# Reshaping a minibinder against ribosomal RNA small subunit methyltransferase A

The target is ribosomal RNA small subunit methyltransferase A from Aquifex aeolicus.

Target sequence: MVRLKKSFGQHLLVSEGVLKKIAEELNIEEGNTVVEVGGGTGNLTKVLLQHPLKKLYVIELDREMVENLKSIGDERLEVINEDASKFPFCSLGKELKVVGNLPYNVASLIIENTVYNKDCVPLAVFMVQKEVAEKLQGKKDTGWLSVFVRTFYDVNYVMTVPPRFFVPPPKVQSAVIKLVKNEKFPVKDLKNYKKFLTKIFQNRRKVLRKKIPEELLKEAGINPDARVEQLSLEDFFKLYRLIEDSGE

Starting binder: GPTLGSMMTVLAIMIQKLMKAEEKGGTVEEALEAVAKDEMYRRLAKKFTKEELEDILEQAKEVVEEAQQQ

Structure prediction before any mutation:
Amino acid sequence: MVRLKKSFGQHLLVSEGVLKKIAEELNIEEGNTVVEVGGGTGNLTKVLLQHPLKKLYVIELDREMVENLKSIGDERLEVINEDASKFPFCSLGKELKVVGNLPYNVASLIIENTVYNKDCVPLAVFMVQKEVAEKLQGKKDTGWLSVFVRTFYDVNYVMTVPPRFFVPPPKVQSAVIKLVKNEKFPVKDLKNYKKFLTKIFQNRRKVLRKKIPEELLKEAGINPDARVEQLSLEDFFKLYRLIEDSGE
Amino acid sequence: GPTLGSMMTVLAIMIQKLMKAEEKGGTVEEALEAVAKDEMYRRLAKKFTKEELEDILEQAKEVVEEAQQQ
């Protein structure tokens, strides 16, 4: 007899109440297109299909799970066997509500890809580790991804989800977050912006003048002896624009 | 025969229905009726023997019992 619960590889969300809350946060209406990242065994997929969506795309990497998800048999459902961290969501439509119980090991990559597809994603709702949710809000241990996301989205903390709602229960708490499109400042080249953010967050214990020319910092109105964690979103915008304009 | 992926999916359906019944004060019989009506289950279960489905159901019951001890 095979002990199947050890084969899940990650933690299966089993609470109908939590699944329904995730779906409710999307505010699904007729005509809406929803993209689910990582359908797995279909627990969230089936809840989403109880809503009046026009189309549900499920992006699933595991071929066996793709075939299982297709067995749901809903005409609005299309299952796509692709890697969601690299998939161009905007190829699926112009206004997409993105949702997923994200595998913890790839959550950051999928969130990053959501930002690359921001022009077609006004709203996303994700299950992630609680610590990831807090970092993305910029409340603790802020990092390059938090700034990258918060430049274009408000990050709303919806709820904490305790380990008992998962099989097997994780050792850490989870959270549901909601990304609501709110573009704080224009960025022409997202890959360049990411490069700037990753560079400035390297060696975060060093003062900024050791990473960025002091004259640029002063022109942006930034204390050259500050550390990156002391910068506001407005500070990042001013500094990035000066660097972008100088070709550095 | 059933694949590992299909066995895990059937297990997940059974766990979900059993957990829902527990939360609502329902019975195991009500959960099993809900499993039997699930379209995904109906299509996947065709590849399983009765004994295999019963084994998976026992595992689902164990998972639900363990979750209630959390």

All structures and binding changes here are computed predictions, not laboratory measurements.

## Mutant 1

Our model suggests that Ser6→Asp + Glu30→Asp hinders recognition of the target relative to the starting binder, our template until something beats it. Either side chain at binder position 6 only grazes target Asn68, and position 30 has no lasting partner. Binder Thr9 slips off target Thr41 amid other small rearrangements, but the contacts offer no clear explanation.

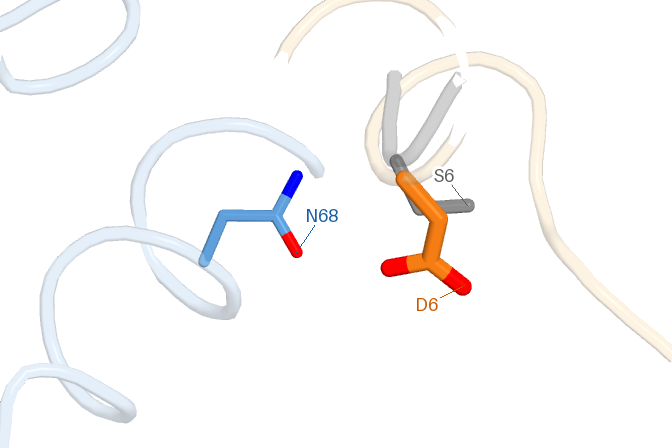
Ser6→Asp near target Asn68, with the old side chain in gray, the new in orange and target residues in blue. Throughout, dashed lines are the polar contacts of just the one model drawn; some don't hold up in repeat predictions, and the text doesn't count them.

## Mutant 2

With Lys20→Ala + Met40→Glu, predicted binding appears diminished. Binder Ala20 cannot keep the lysine's salt bridge to target Glu16. In binder helix 3, Met40 lies against target Lys46, Asn68 and Ile72, whereas glutamate offers only a salt bridge to that lysine. Either loss could account for the decline.

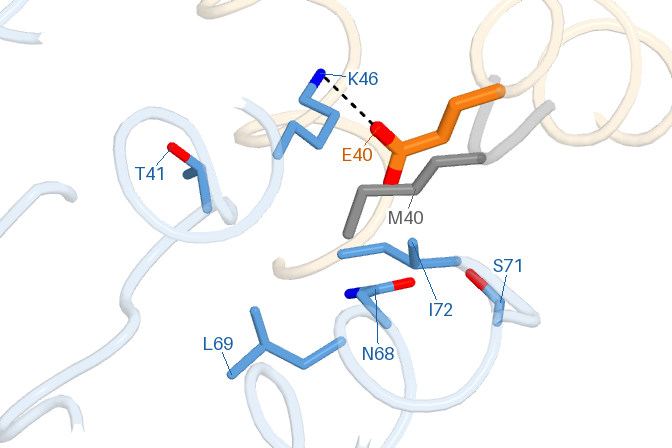
Met40→Glu among target Thr41, Lys46, Asn68, Leu69, Ser71 and Ile72.

## Mutant 3

Note that Gly5→Glu + Gln16→Tyr greatly weakens predicted affinity. In the template's first helix, the Gly5 backbone hydrogen-bonds to target Glu64 and Asn68, while binder Gln16 skims target Val14, Glu16, Leu19 and Asn43. The mutant cannot be placed reliably on the target, so crowding, or repulsion from target Glu64, is only a guess at the cause.

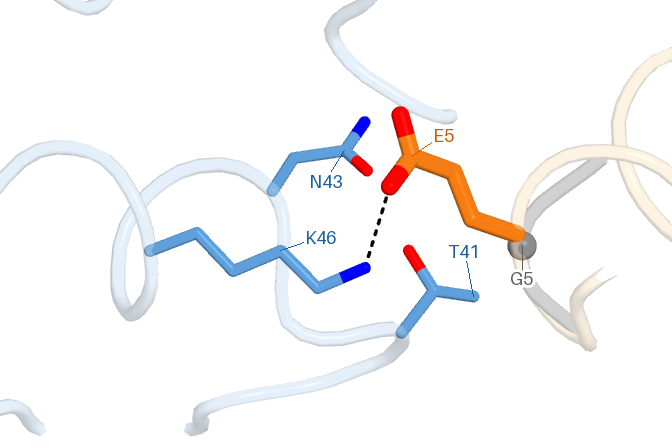
Gly5→Glu with the old binder overlaid on the new pose, showing target Thr41, Asn43 and Lys46.

## Mutant 4

Met40→Glu alone seems to diminish modelled affinity. The glutamate again trades packing against target Lys46, Asn68 and Ile72 for a salt bridge to Lys46. Binder Asp38 loses its own bridge to that lysine, and binder Thr9 loses its hydrogen bond to target Asn68. The swap apparently gives up useful nonpolar contact merely to relocate an ion pair.

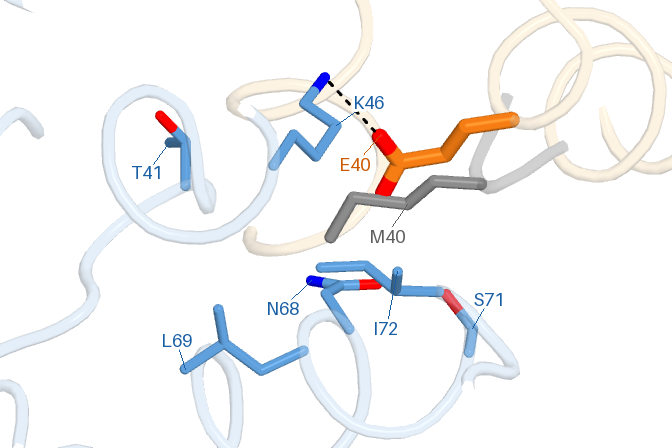
Met40→Glu and its target neighbors, including Lys46, Asn68 and Ile72.

## Mutant 5

The Leu44→Gln variant is predicted to bind more weakly than the template. Leucine at this helix 3 position brushes target Asn68 and Ser71, and glutamine hydrogen-bonds to both. However, binder Thr9 lets go of target Asn68 and Thr41. The new amide may compete for a partner that was already well served, so extra hydrogen bonds need not bring a net gain.

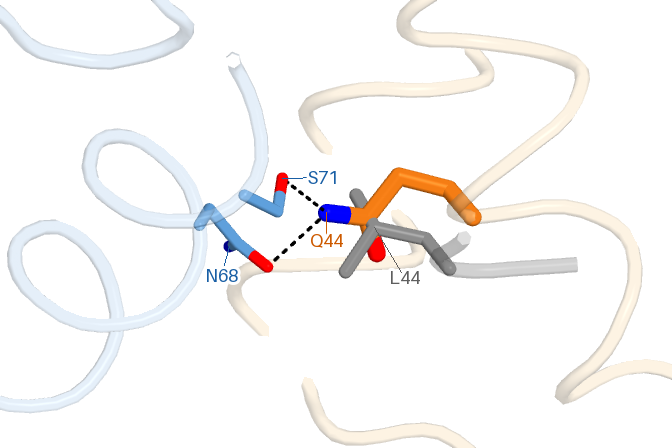
Leu44→Gln beside target Asn68 and Ser71.

## Mutant 6

For Asp55→Ser, computed binding is essentially unaltered. Asp55 in binder helix 4 rests against target Met1, while serine finds no steady partner. This contact with the very end of the target chain looks dispensable. The template stays as it is.

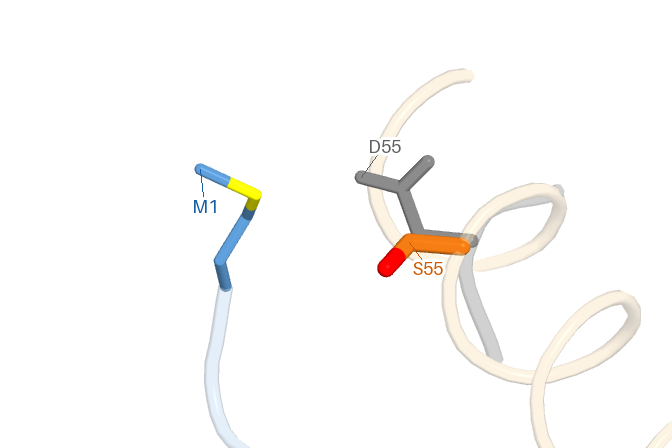
Asp55→Ser near target Met1.

## Mutant 7

Our model suggests that Ala12→Ser + Glu23→Asp + Met40→Gln hardly affects recognition, and the swaps are not kept. Binder Ser12 retains alanine's packing against target Thr41 and adds hydrogen bonds to Thr41 and Asn43; binder position 23 remains unengaged. Binder Gln40 keeps methionine's contact with target Lys46 and Ile72 while hydrogen-bonding to Lys46 and the Asn68 backbone. That preserved packing may be why glutamine seems better tolerated than glutamate.

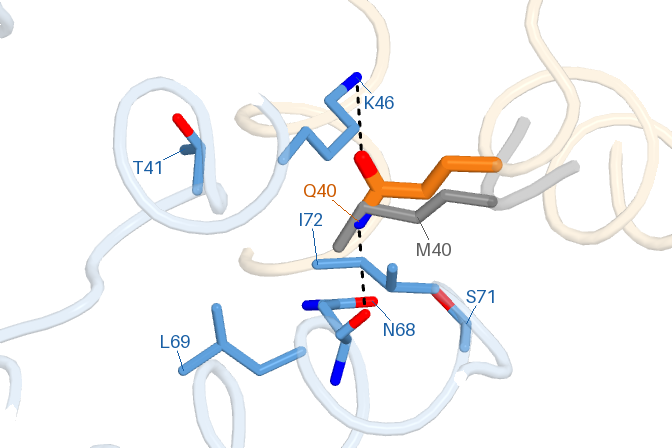
Met40→Gln amid target Thr41, Lys46, Asn68, Leu69, Ser71 and Ile72.

## Mutant 8

In the presence of Met8→Ile + Met40→Gln, predicted binding appears unaffected, leaving the template unchanged. Isoleucine in binder helix 1 covers target Ser7 and Phe8 as methionine does. Binder Gln40 leans on target Ser71 and Ile72 and hydrogen-bonds to Lys46 and the backbones of Thr41 and Asn68. Both replacements plausibly preserve enough of the original fit to break even.

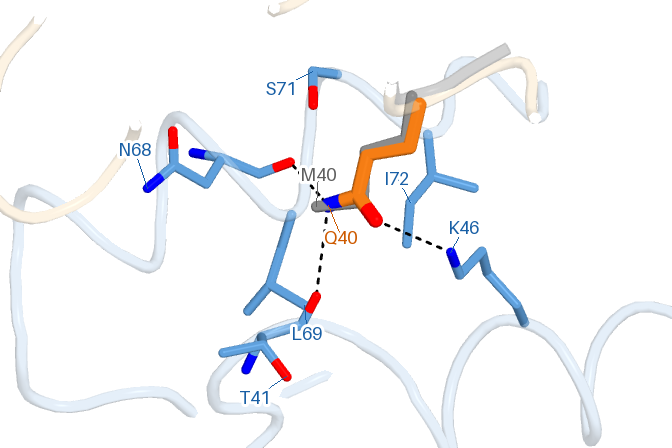
Met40→Gln with nearby target residues, including Thr41, Lys46, Asn68 and Ile72.

## Mutant 9

As for Glu23→Lys, it leaves predicted affinity about where it was and is not retained. Neither side chain at this helix 1 position makes a persistent target contact, which probably explains why even a charge reversal matters so little.

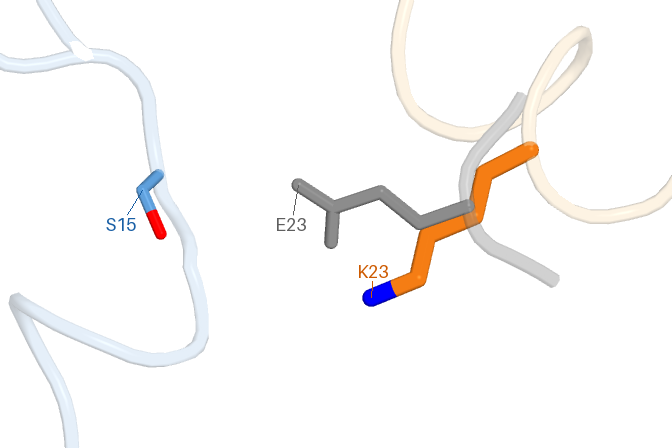
Glu23→Lys with target Ser15.

## Mutant 10

Gly5→Ala + Lys20→Arg seems to enhance computed affinity, and this mutant becomes the template. Where glycine offers only backbone hydrogen bonds, binder Ala5 nestles against target Glu64 and Met65 while keeping the bond to Asn68. Binder Arg20 preserves lysine's packing and salt bridge with target Glu16, and binder Leu44 now meets target Asn68. Alanine's added contact and greater helix propensity make an attractive explanation, but neither swap is tested alone.

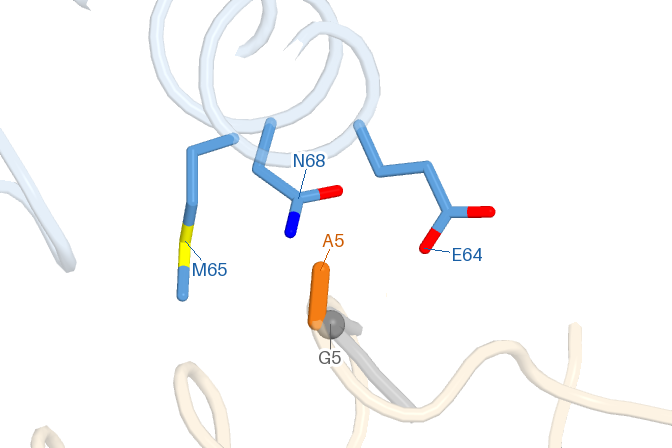
Gly5→Ala beside target Glu64, Met65 and Asn68.

## Mutant 11

The Ser6→Pro + Glu39→Met variant is expected to be a weaker binder than the new template. Binder Met39 settles onto target Ile72, which the glutamate only skims. Binder Pro6, like serine, scarcely reaches target Asn68, but its neighbors Ala5 and Met8 both lose target Met65. Proline lacks a backbone NH and may distort the start of helix 1, outweighing any benefit from the methionine.

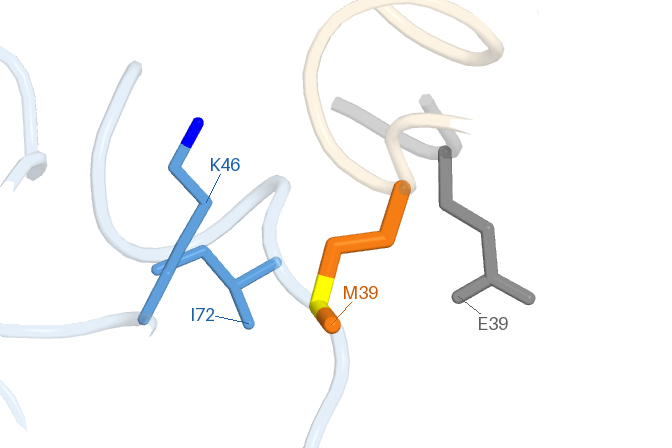
Glu39→Met near target Lys46 and Ile72.

## Mutant 12

Ala5→Gly + Met40→Glu gives much weaker computed binding. Binder position 5 reverts to backbone hydrogen bonds alone, losing its packing against target Glu64 and Met65. Binder Glu40 exchanges methionine's fit against target Lys46, Asn68, Leu69 and Ile72 for the Lys46 salt bridge. Glutamate is already unfavorable by itself in mutant 4, and removing the alanine methyl probably compounds the damage.

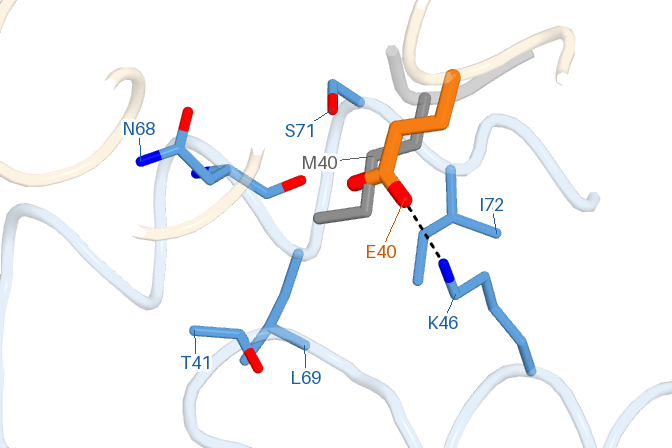
Met40→Glu at the target patch containing Lys46, Asn68, Leu69 and Ile72.

## Mutant 13

Our model suggests that Arg20→Tyr hinders recognition. Tyrosine still lies against target Glu16 but cannot reproduce arginine's salt bridge, and a new hydrogen bond from binder Gln16 to that glutamate does not rescue it. This single swap argues for positive charge at binder position 20, consistent with the decline of the alanine-bearing mutant 2.

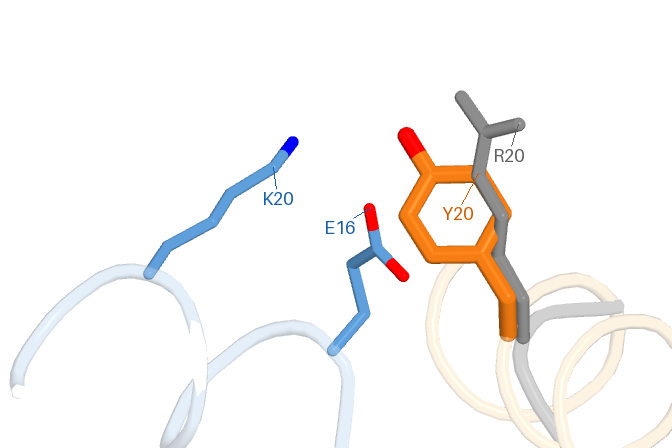
Arg20→Tyr beside target Glu16 and Lys20.

## Mutant 14

With Thr3→His, predicted binding appears slightly enhanced, and the swap joins the template. In the binder's opening loop, threonine rests on target Glu64, whereas histidine hardly reaches it. The gains lie nearby: the binder's Ala5 backbone hydrogen-bonds to target Glu64, and binder Ser6 to target Asn68. The small benefit may therefore be indirect, through better seating of helix 1.

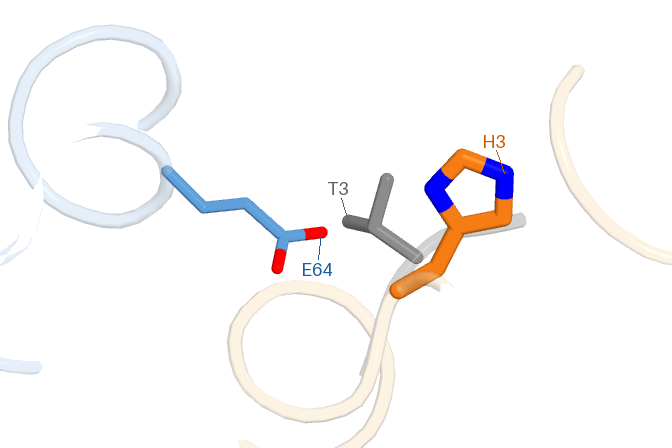
Thr3→His near target Glu64.

## Mutant 15

Note that His3→Arg + Ile13→Asn + Glu66→Tyr weakens modelled affinity. Binder position 3 loses its faint touch on target Glu64, and binder position 13 remains at the fringe of target Lys46. In helix 4, tyrosine removes the salt bridge from binder Glu66 to target Lys5 and supplies no steady replacement. That lost pair is a likely contributor, though the swaps cannot be separated.

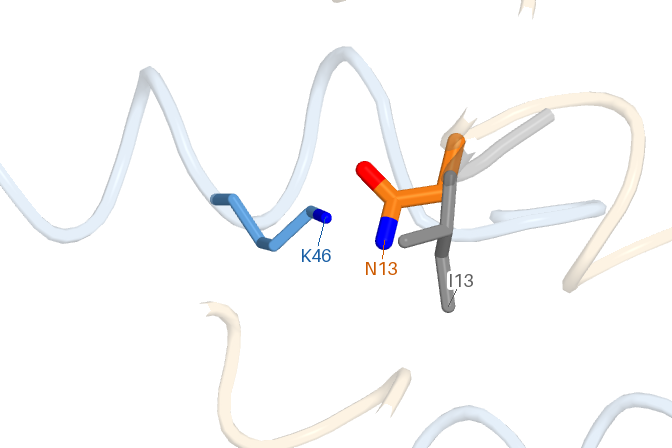
Ile13→Asn near target Lys46.

## Mutant 16

Leu11→Tyr + Gln16→Met + Glu39→Asn seems to enhance predicted affinity, and all three swaps enter the template. Binder Tyr11 keeps leucine's contacts with target Leu4 and Phe8 and extends to Val167. Binder Met16 lies across target Val14, Glu16, Leu19 and Asn43, where the glutamine had no stable hold. Binder Asn39, replacing an unengaged glutamate, only brushes target Ser71 and Ile72. Broader packing along helix 1 is the likeliest explanation, although no individual swap can claim the gain.

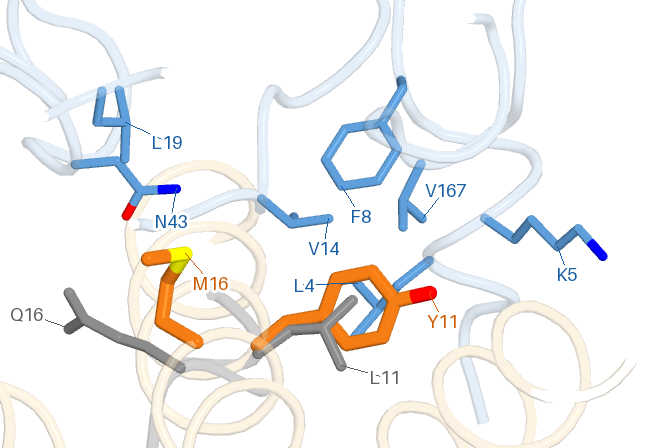
Leu11→Tyr + Gln16→Met with target Leu4, Lys5, Phe8, Val14, Leu19, Asn43 and Val167.

## Mutant 17

The Ser6→Asp + Met8→Ile + Glu52→Gln variant is predicted to bind far more weakly than the template. The binder shifts on the target, with Asp6 pairing with target Lys46 in place of serine's hydrogen bonds to Glu64 and Asn68. Binder Ala5 leaves target Glu64 and Met65. Binder Ile8 adds target Ser7 and Thr41 to methionine's Phe8 contact, while binder position 52 stays unengaged. Aspartate is the natural suspect, since target Glu64 should repel it and mutant 1 also declines, but it is never tested alone.

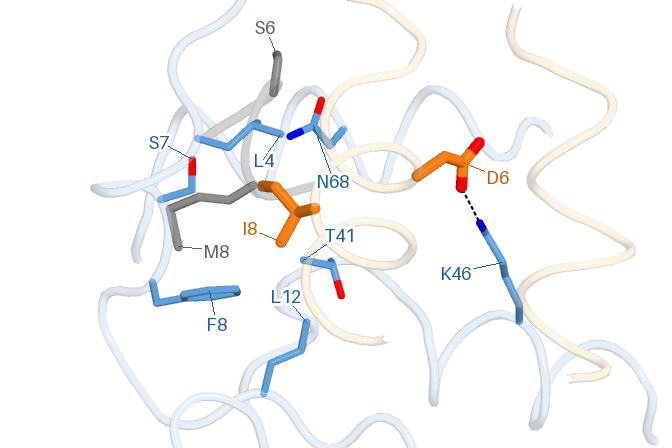
Ser6→Asp + Met8→Ile with target Leu4, Ser7, Phe8, Leu12, Thr41, Lys46 and Asn68.

## Mutant 18

For Thr9→Val + Glu30→Asp + Glu52→Gln, computed binding is weaker. Valine resembles threonine in shape and fits against target Thr41, Met65 and Asn68, but lacks the hydroxyl that bonds to Asn68. Binder Ser6 also loses its hydrogen bonds to target Glu64. Binder positions 30 and 52 have no lasting target contacts before or after, so the disrupted polar network is the more plausible cause.

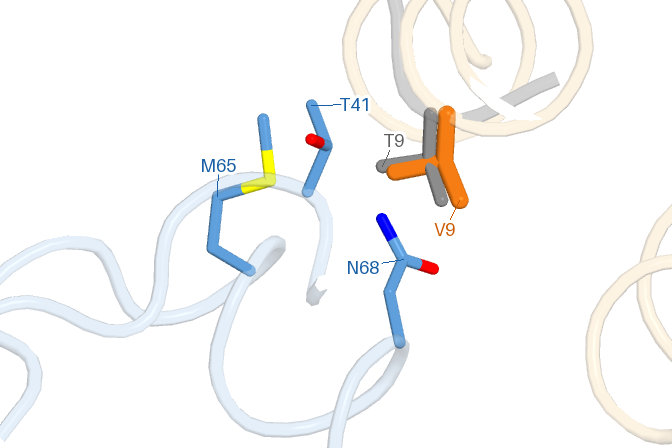
Thr9→Val beside target Thr41, Met65 and Asn68.

## What the target asks of a binder

The best design is mutant 16, which carries Thr3→His + Gly5→Ala + Leu11→Tyr + Gln16→Met + Lys20→Arg + Glu39→Asn. It is predicted to bind far better than the starting binder, with a confidently modelled interface.

Final binder: GPHLASMMTVYAIMIMKLMRAEEKGGTVEEALEAVAKDNMYRRLAKKFTKEELEDILEQAKEVVEEAQQQ

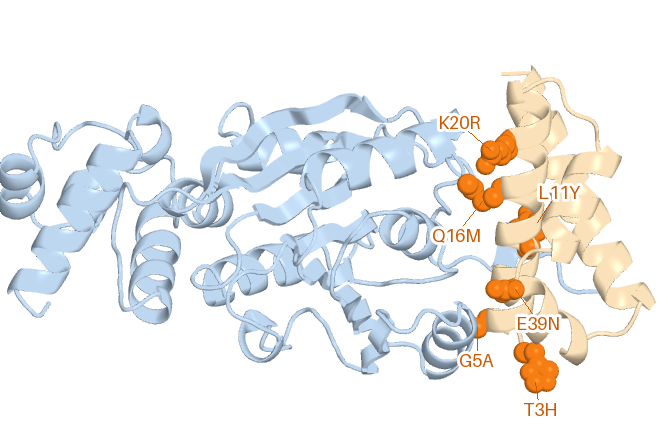
The final complex, with the target pale blue, the binder pale orange and side chains that differ from the start as orange spheres.

The predictions favor a binder whose first helix begins with small, closely fitted residues. Ala5 sits against target Glu64 and Met65, while hydroxyl-bearing Ser6 and Thr9 on the binder supply hydrogen bonds around target Glu64 and Asn68. Histidine at binder position 3 helps slightly. Larger, mostly nonpolar side chains suit other parts of this helix: Met8 and Tyr11 around target Phe8, and Ile15 and Met16 over target Val14. Binder position 20 does best with a positive charge facing target Glu16.

In helix 3, the models favor an uncharged side chain at position 40 that can lie against target Lys46 and Ile72. Methionine does this, and glutamine appears tolerated. Helix 4 holds the target's N-terminal segment, with binder Gln59 bonding to its backbone and binder Glu62 and Glu66 pairing with target Arg3 and Lys5, though none of these is probed alone. Binder positions 23 and 55 look permissive.

The predictions most clearly disfavor glutamate at binder position 40, glutamine at 44 and tyrosine at 20. Combined swaps also cast doubt on glutamate at 5, aspartate or proline at 6, and valine at 9. They warn against adding a salt bridge or hydrogen bond at the expense of existing packing or of the polar network around target Asn68.